# Nanobody variants against a TonB C-terminal domain from Spirosoma

The binder covered a largely greasy surface on the target, where a patch of aromatic side chains on a strand sat beside a helix on one side and a loop on the other. The target is a TonB C-terminal domain-containing protein from Spirosoma, and the binder is a nanobody. Everything below about structure and binding comes from computed predictions; nothing was measured, and whether any of these designs really binds is unknown.

Target sequence: MNSTVFRLAIISLLCFANYLSNAQSSRDSILYESDRSAQFPGGIGGLYDFIKQSIHYPPSALAEKHKQKVGVQMTISENGAIRSIITPPNLRKDFDDEIHRLIASMPKWLPASKNNQLVESTVFFFVNFIPPK

Starting binder, the first baseline: DVQLVESGGGLVQPGGSLRLSCAASGDIPFILGMGWYRQAPGKQRELVATISNDGSIKYADSVKGRFTISRDNAKNTVYLQMNSLRPEDTAVYYCNAKIPVEYGTYKDYWGQGTLVTVSS

Predicted complex (target, then binder):
Amino acid sequence: MNSTVFRLAIISLLCFANYLSNAQSSRDSILYESDRSAQFPGGIGGLYDFIKQSIHYPPSALAEKHKQKVGVQMTISENGAIRSIITPPNLRKDFDDEIHRLIASMPKWLPASKNNQLVESTVFFFVNFIPPK
Amino acid sequence: DVQLVESGGGLVQPGGSLRLSCAASGDIPFILGMGWYRQAPGKQRELVATISNDGSIKYADSVKGRFTISRDNAKNTVYLQMNSLRPEDTAVYYCNAKIPVEYGTYKDYWGQGTLVTVSS
């Protein structure tokens, strides 16, 4: 008769039961904490690669040869569509038109999620207009 | 850098009105939202009203129906119309602006504050 082996077996079953209970609790916590921001395909790196490859310096600004940094805010729907675009007030029309063209050429975004539900959200980023050499 | 300057505070009797304004100036590439917070003596700073870039407005429950936030985006200016003032509205009122610095990251900027005193 080996009570040490029997006690180790019981302890192992209790640890497994506690593990399953903790796994269930952690899964429930993950469901409440599975919040994610909306993302461009490929994340921030994909976004900046897309902007770099797609942006046009407005021909109407070429004589000025100045850098223009523009903040952009967008609403991303629960299905990844871009619903609205907000650019700075008084942004010059040629830069503003290019921002709208650039965004219209974007693929759908990955929508935000909260509590395992896809939700509408806002994102903001910068677009840099660098004059060609 | 960025400066926020509040104005319009003062002494007013209960039931009176005041209008606060706050102008943001400096190197401002973009404003995500602006708002008003207040701090009474011995208390923590609390939200009064905010207005986001998309026009969304939020009020503290204690001021709903009495206070109205508005903005002029071309001037980077936010206003707070305070009606039906009560002694418990006595506080220093601070302007706030949320200004992005990187993708998904912003800084909160604060004004020096303007004192509102509601007393008979």

Residues are numbered sequentially along each chain as shown, not by an antibody scheme.

On the target, the strand residues F124, F125 and F126 formed the aromatic patch. I44, L47 and Y48 lined the helix, while G71, Q73 and I86 led towards the loop at T87, P88 and P89. In the starting model, the binder's CDR3 met the aromatic patch and the helix: P100 lay against F124 and F126, Y106 against F124, and Y103 against the helix and F125. CDR1 supplied P29 against F126, L32 against F124, and F30 over the strand and loop residues around G71 and P88. N53 in CDR2 hydrogen-bonded to Q73 and touched I86, and the framework residue N73 rested on P89.

Each variant below was built on the baseline of the moment and compared with it.

## 1. Y103N

This change replaced a CDR3 tyrosine with asparagine. In the baseline, the binder's Y103 was packed among the target's I44, L47, Y48 and F125, bridging helix and strand.

The Y103N variant should bind the target less tightly than the baseline, according to the prediction. The baseline stayed as it was. The model gave no trustworthy placement for N103, so its contacts cannot be read. A likely reason is that asparagine is small and polar, and cannot replace the broad aromatic ring in a greasy pocket.

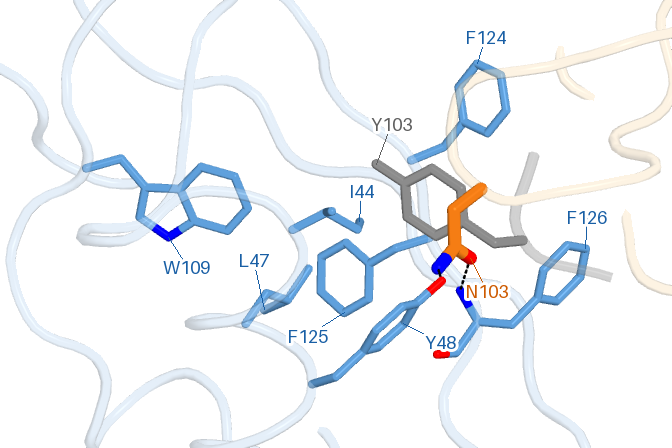
Y103N close-up, with the old side chain in gray, the new one in orange, and target residues I44, L47, Y48, W109, F124, F125 and F126 in blue. Each close-up shows one of several predicted models, with close polar atoms joined by dashes; a bond that most other predictions lack is treated as absent in the text.

## 2. Y106H

Y106, also in CDR3, lay against the target's F124. The change to histidine kept a ring at this position, but a smaller and more polar one.

Summary for Y106H: a predicted setback, and the baseline was kept. The new side chain's position was too uncertain to list contacts. The result may reflect a poorer match between histidine's polar ring and the greasy face of F124.

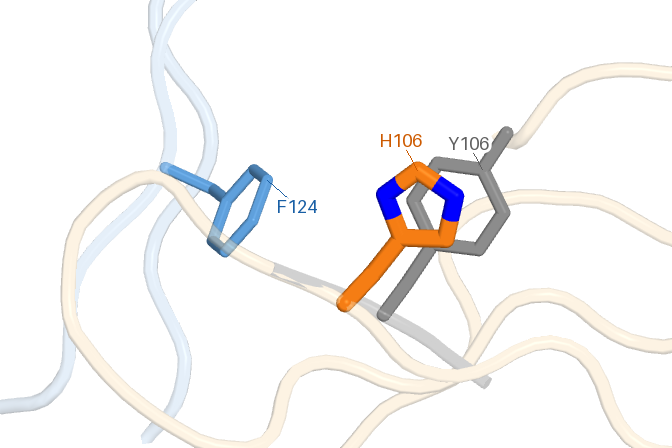
Y106H close-up, with target residue F124.

## 3. Y103D

This variant returned to Y103, the residue set against I44, L47, Y48 and F125 on the target. Aspartate is short and normally carries a negative charge.

The computed comparison rendered Y103D much less sticky toward the target, and the baseline did not change. No dependable pose emerged for D103. Burying a charge against greasy side chains is costly, which probably counted against it, along with the loss of the ring.

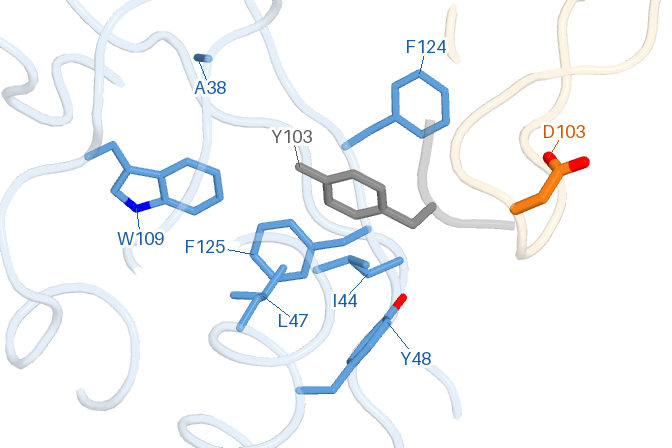
Y103D close-up, the variant laid onto the earlier design's pose, with target residues A38, I44, L47, Y48, W109, F124 and F125.

## 4. L32Y

L32 sits in CDR1, where its compact greasy side chain touched the target's F124. The change to tyrosine added a ring and a hydroxyl group.

Think of L32Y as a large downgrade to predicted binding; the baseline was retained. Where Y32 would sit remained unresolved in the model. One plausible explanation is size: tyrosine is much bulkier than leucine and may not have fitted the space beside F124.

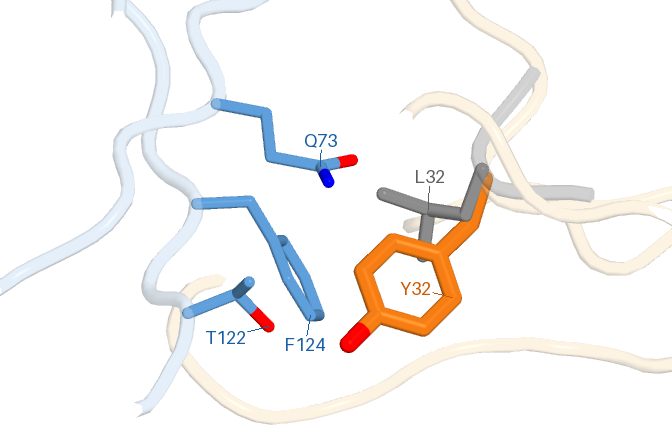
L32Y close-up, the variant laid onto the earlier design's pose, with target residues Q73, T122 and F124.

## 5. N53M

In CDR2, N53 made a hydrogen bond to the target's Q73 and also packed on I86. Methionine offered a longer, greasier side chain without the amide group.

The N53M variant should bind the target less tightly than the baseline, as modelled, so N53 was kept. The contacts of M53 could not be assigned with confidence. Methionine's side chain cannot form the same amide hydrogen bond, and that loss probably outweighed any extra greasy contact with I86.

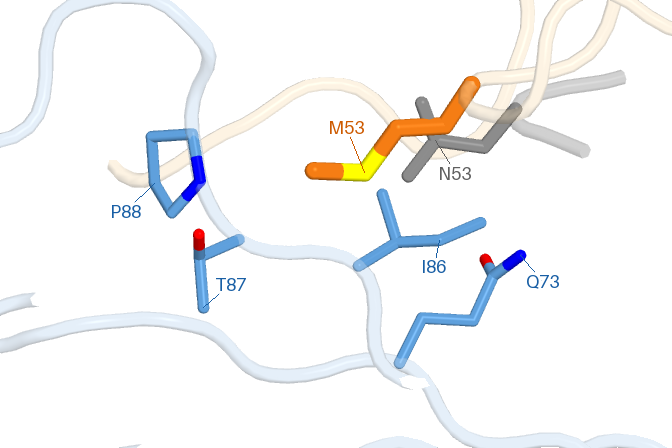
N53M close-up, with target residues Q73, I86, T87 and P88.

## 6. F30W

F30, in CDR1, spread across G71, Q73, I86, T87 and P88 on the target. The change to tryptophan kept an aromatic side chain but enlarged it.

Summary for F30W: a setback in the predictions, with F30 staying in the baseline. The model did not settle on a reliable arrangement for W30. The larger ring system may have been too bulky for this part of the surface.

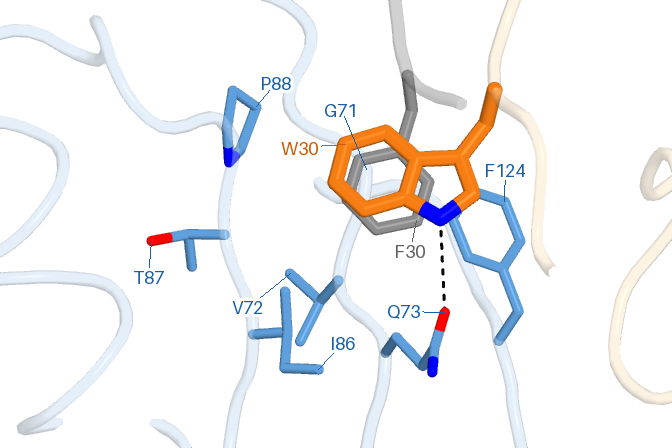
F30W close-up, with target residues G71, V72, Q73, I86, T87, P88 and F124.

## 7. T105V

T105 is a CDR3 residue that made only slight contact with the target's F124. Valine has a similar size but swaps the hydroxyl group for a methyl group.

The computed comparison rendered T105V stickier toward the target, and it became the new baseline. V105 itself still made only a glancing contact with F124, and nearby Y103 no longer packed on Y48. The listed contacts therefore do not explain the predicted gain. Valine's greasier character might have helped, but that is a tentative reading.

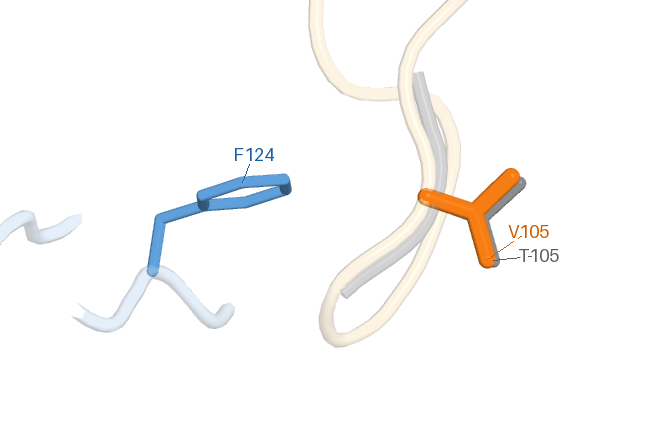
T105V close-up, with target residue F124.

## 8. P29F

With V105 now in the baseline, this change turned to P29 in CDR1, which packed on the target's F126. Phenylalanine replaced the compact proline ring with a larger aromatic one.

Think of P29F as a large downgrade to predicted binding. The V105 baseline carried on. F29 had no well-defined location in the model. Its added bulk may have been hard to fit in a spot where proline had been compact enough to lie against F126.

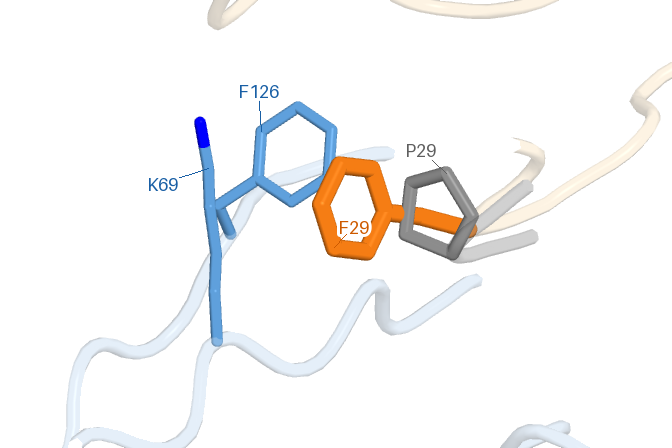
P29F close-up, with target residues K69 and F126.

## 9. P100T

P100, in CDR3, touched two members of the aromatic patch, F124 and F126. The change to threonine introduced a hydroxyl group and removed proline's ring.

The P100T variant should bind the target far less tightly than the baseline, by prediction, and P100 was kept. No firm set of contacts could be given for T100. Threonine is more polar than proline, which probably made it a weaker partner for two phenylalanines.

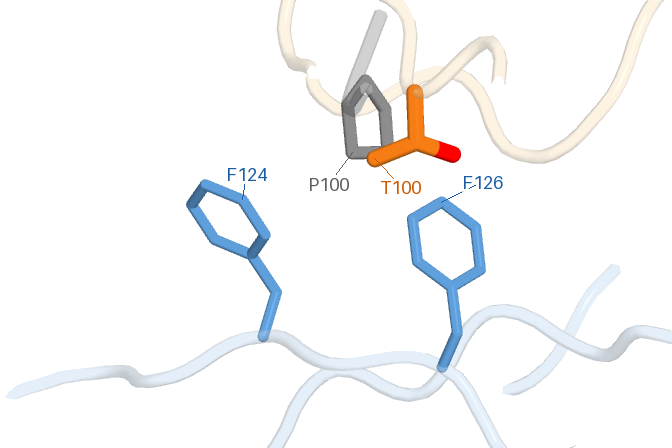
P100T close-up, the variant laid onto the earlier design's pose, with target residues F124 and F126.

## 10. Y106L

Here the CDR3 tyrosine facing F124 on the target became leucine, which is greasy but has no ring and no hydroxyl group.

Summary for Y106L: a large setback in the modelled ranking, leaving the baseline unchanged. The model was unsure where L106 would lie. Leucine's greasiness alone apparently did not make up for the loss of tyrosine's larger aromatic side chain.

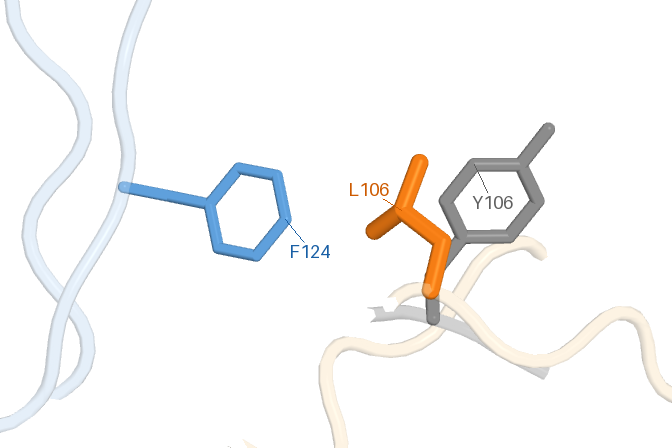
Y106L close-up, with target residue F124.

## 11. L32V

At L32, the CDR1 residue packed on the target's F124, valine kept the greasy character but shortened the side chain.

The computed comparison rendered L32V much less sticky toward the target, and L32 remained. V32 could not be placed with any certainty. The shorter side chain probably filled the space beside F124 less well than leucine did.

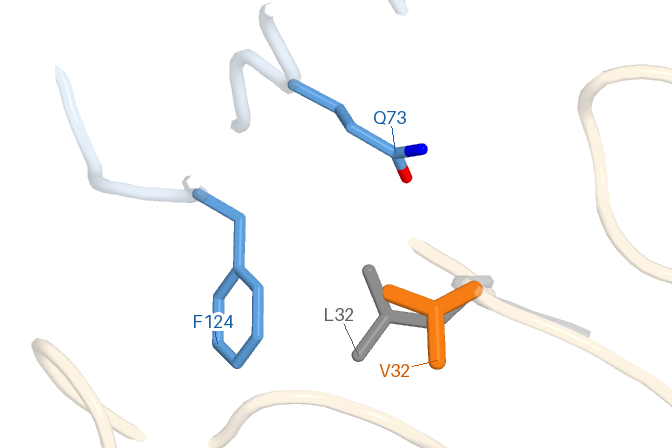
L32V close-up, the variant laid onto the earlier design's pose, with target residues Q73 and F124.

## 12. Y103L

In this baseline, Y103 packed on the target's I44, L47 and F125. Leucine preserved a greasy side chain there while removing the ring and hydroxyl group.

Think of Y103L as a large downgrade to predicted binding; Y103 was kept. The model offered no clear pose for L103. Leucine suits greasy surroundings, so the likelier problem was its smaller reach and lack of an aromatic ring.

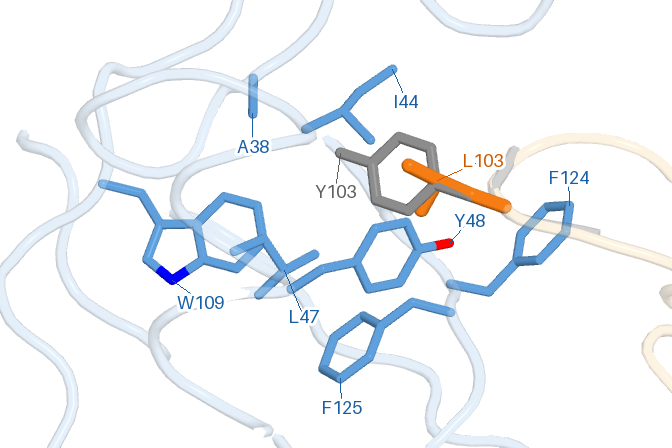
Y103L close-up, with target residues A38, I44, L47, Y48, W109, F124 and F125.

## 13. L32F

This variant put phenylalanine in place of L32, whose contact on the target was F124. The new side chain was aromatic and larger, but lacked tyrosine's hydroxyl group.

The L32F variant should bind the target less tightly than the baseline, so the predictions left L32 in place. This time the new contacts were readable. F32 still packed on F124, P29 gained a backbone-to-backbone hydrogen bond with G71, and F30 gained contact with F124. Against that, Y103 lost L47, Y106 lost F124, and G104 lost its backbone-to-backbone hydrogen bond with F124. The bulkier ring may have displaced neighbouring CDR3 contacts.

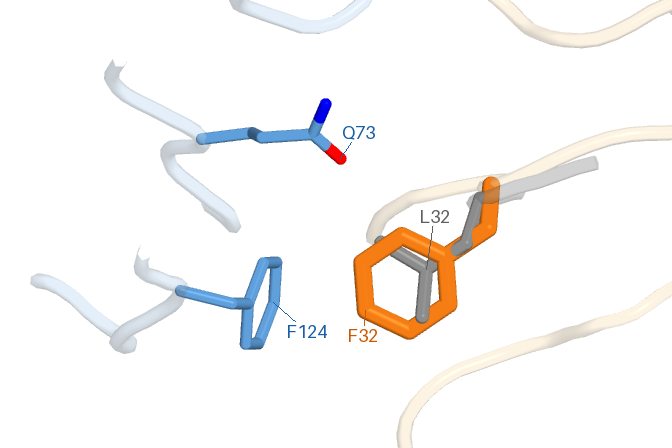
L32F close-up, with target residues Q73 and F124.

## 14. L32P

Proline at position 32 would replace leucine's flexible side chain with a small, rigid ring. The baseline L32 packed on the target's F124.

Summary for L32P: a large setback, as predicted, and no change to the baseline. P32 lacked a dependable position in the model. Proline also restricts the backbone, which may have disturbed CDR1 as well as shrinking the contact with F124.

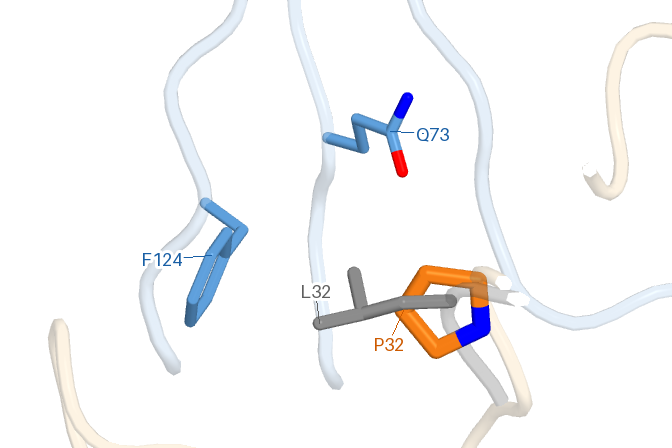
L32P close-up, the variant laid onto the earlier design's pose, with target residues Q73 and F124.

## 15. F30L

F30 still lay across the target's G71, Q73, I86, T87 and P88. Leucine offered a smaller, non-aromatic side chain that remained greasy.

The computed comparison rendered F30L stickier toward the target, and it was carried forward alongside V105. L30 kept G71, Q73, T87 and P88, gave up I86 and picked up V72. P29 also gained a backbone-to-backbone hydrogen bond with G71. A smaller greasy side chain may simply have fitted this surface better.

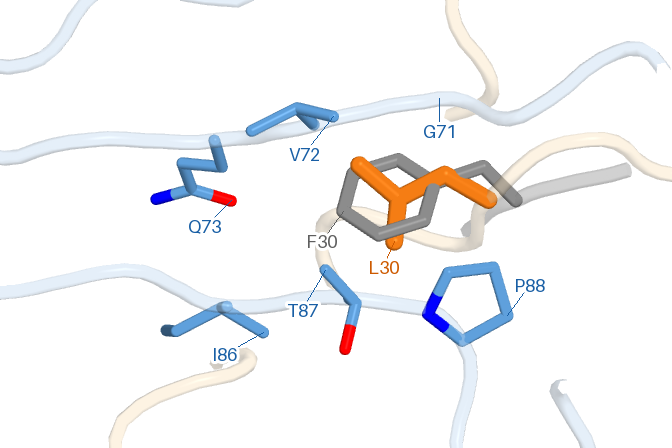
F30L close-up, with target residues G71, V72, Q73, I86, T87 and P88.

## 16. P29F

The proline-to-phenylalanine change was tried again, now beside L30. In this baseline, P29 packed on the target's F126 and shared a backbone-to-backbone hydrogen bond with G71.

Think of P29F as a large downgrade to predicted binding in this setting too; P29 stayed. The model again left F29 without a credible placement. As before, the extra bulk is a plausible cause, and the smaller neighbour at position 30 did not rescue it.

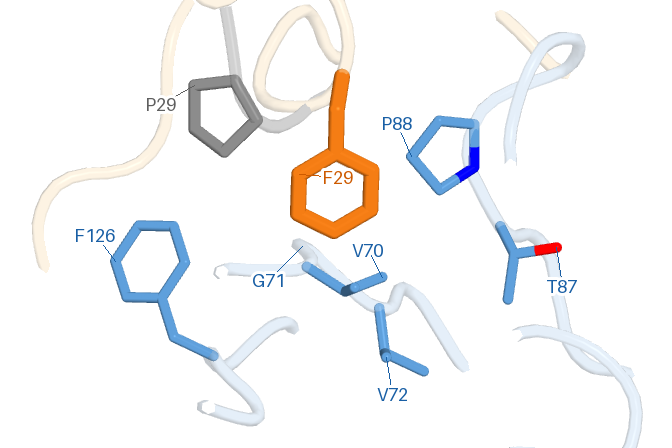
P29F close-up, the variant laid onto the earlier design's pose, with target residues V70, G71, V72, T87, P88 and F126.

## 17. G104N

G104, in CDR3, had no side chain to offer, but its backbone was hydrogen-bonded to the backbone of the target's F124. Asparagine added a polar side chain.

The G104N variant should bind the target more tightly than the baseline, according to the model, and it became the new baseline with V105 and L30. N104 kept the backbone-to-backbone bond, added a side-chain hydrogen bond to the backbone of F124, and packed on V123. Those added contacts offer a likely reason for the gain.

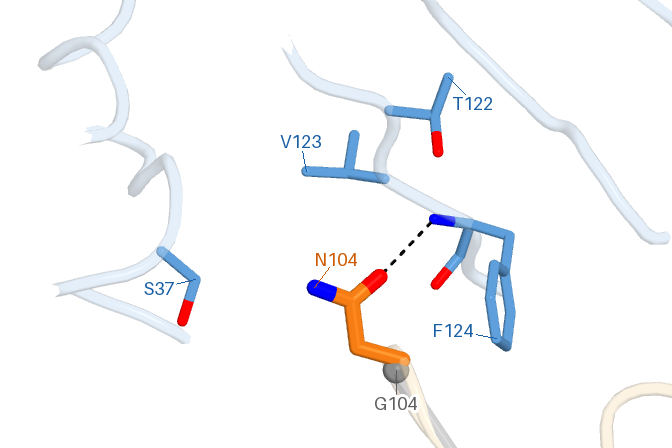
G104N close-up, with target residues S37, T122, V123 and F124.

## 18. Y106L

This change revisited Y106 with N104 in place. The tyrosine still packed on the target's F124, and leucine again removed its ring and hydroxyl group.

Summary for Y106L: a predicted setback, and Y106 was retained. L106 was placed clearly this time, and it still packed on F124. Keeping that contact was not enough, perhaps because leucine lacks the aromatic surface that tyrosine presents to a phenylalanine.

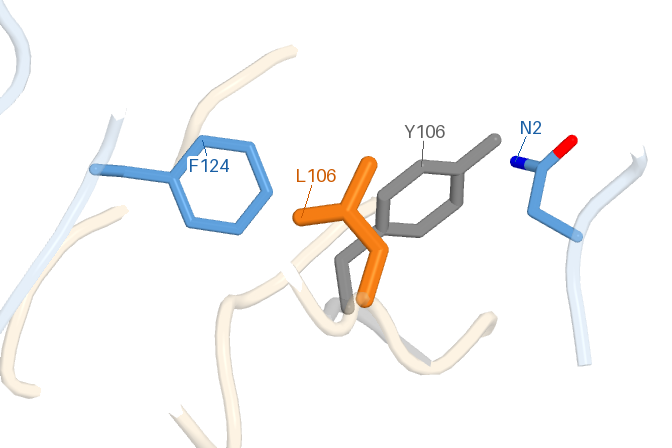
Y106L close-up, with target residues N2 and F124.

## The final design

The best design overall was the baseline left after the last variant: the starting binder with F30L + G104N + T105V. It was predicted to be far better than the start, and its modelled interface was confident.

Final binder: DVQLVESGGGLVQPGGSLRLSCAASGDIPLILGMGWYRQAPGKQRELVATISNDGSIKYADSVKGRFTISRDNAKNTVYLQMNSLRPEDTAVYYCNAKIPVEYNVYKDYWGQGTLVTVSS

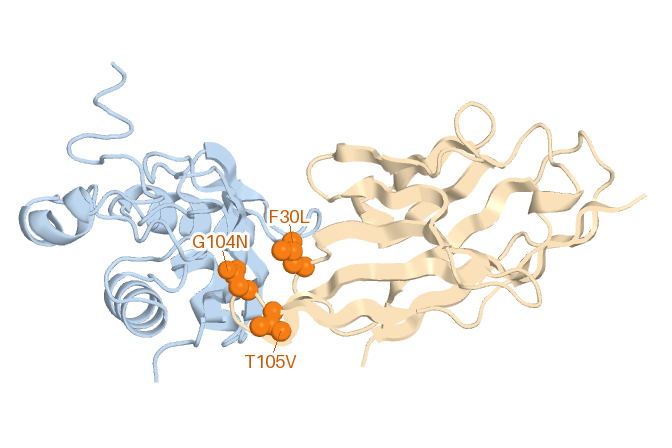
The whole final complex, with the target in pale blue, the binder in pale orange, and the side chains that differ from the start as orange spheres.

## What this target wants from a binder

The predictions favor a greasy, well-fitted centre with a few polar contacts around it. Y103 should stay a tyrosine against I44, L47 and F125: asparagine, aspartate and leucine all fared worse. Y106 also favors tyrosine facing F124, since neither histidine nor leucine matched it. At position 32, leucine's size looked best for F124; valine, proline, phenylalanine and tyrosine all lost ground.

Compact side chains suited the rest of CDR1. Proline at 29 outperformed phenylalanine in two backgrounds, and position 30 favored leucine over phenylalanine, while tryptophan fell short of phenylalanine. P100 is worth keeping against F124 and F126, although only threonine was tested there.

Polar groups helped where they had a partner. N53 should keep its hydrogen bond to Q73, and N104 should keep its side-chain bond to the backbone of F124. V105 is also favored, though its contacts do not show why. In the final model, N73 packed on P89 and the backbone of A74 hydrogen-bonded to N90, but neither position was varied, so their importance is untested.

What to avoid is a charged or small polar side chain in the Y103 pocket, extra bulk at positions 29, 30 and 32, and the assumption that any greasy residue can replace a tyrosine.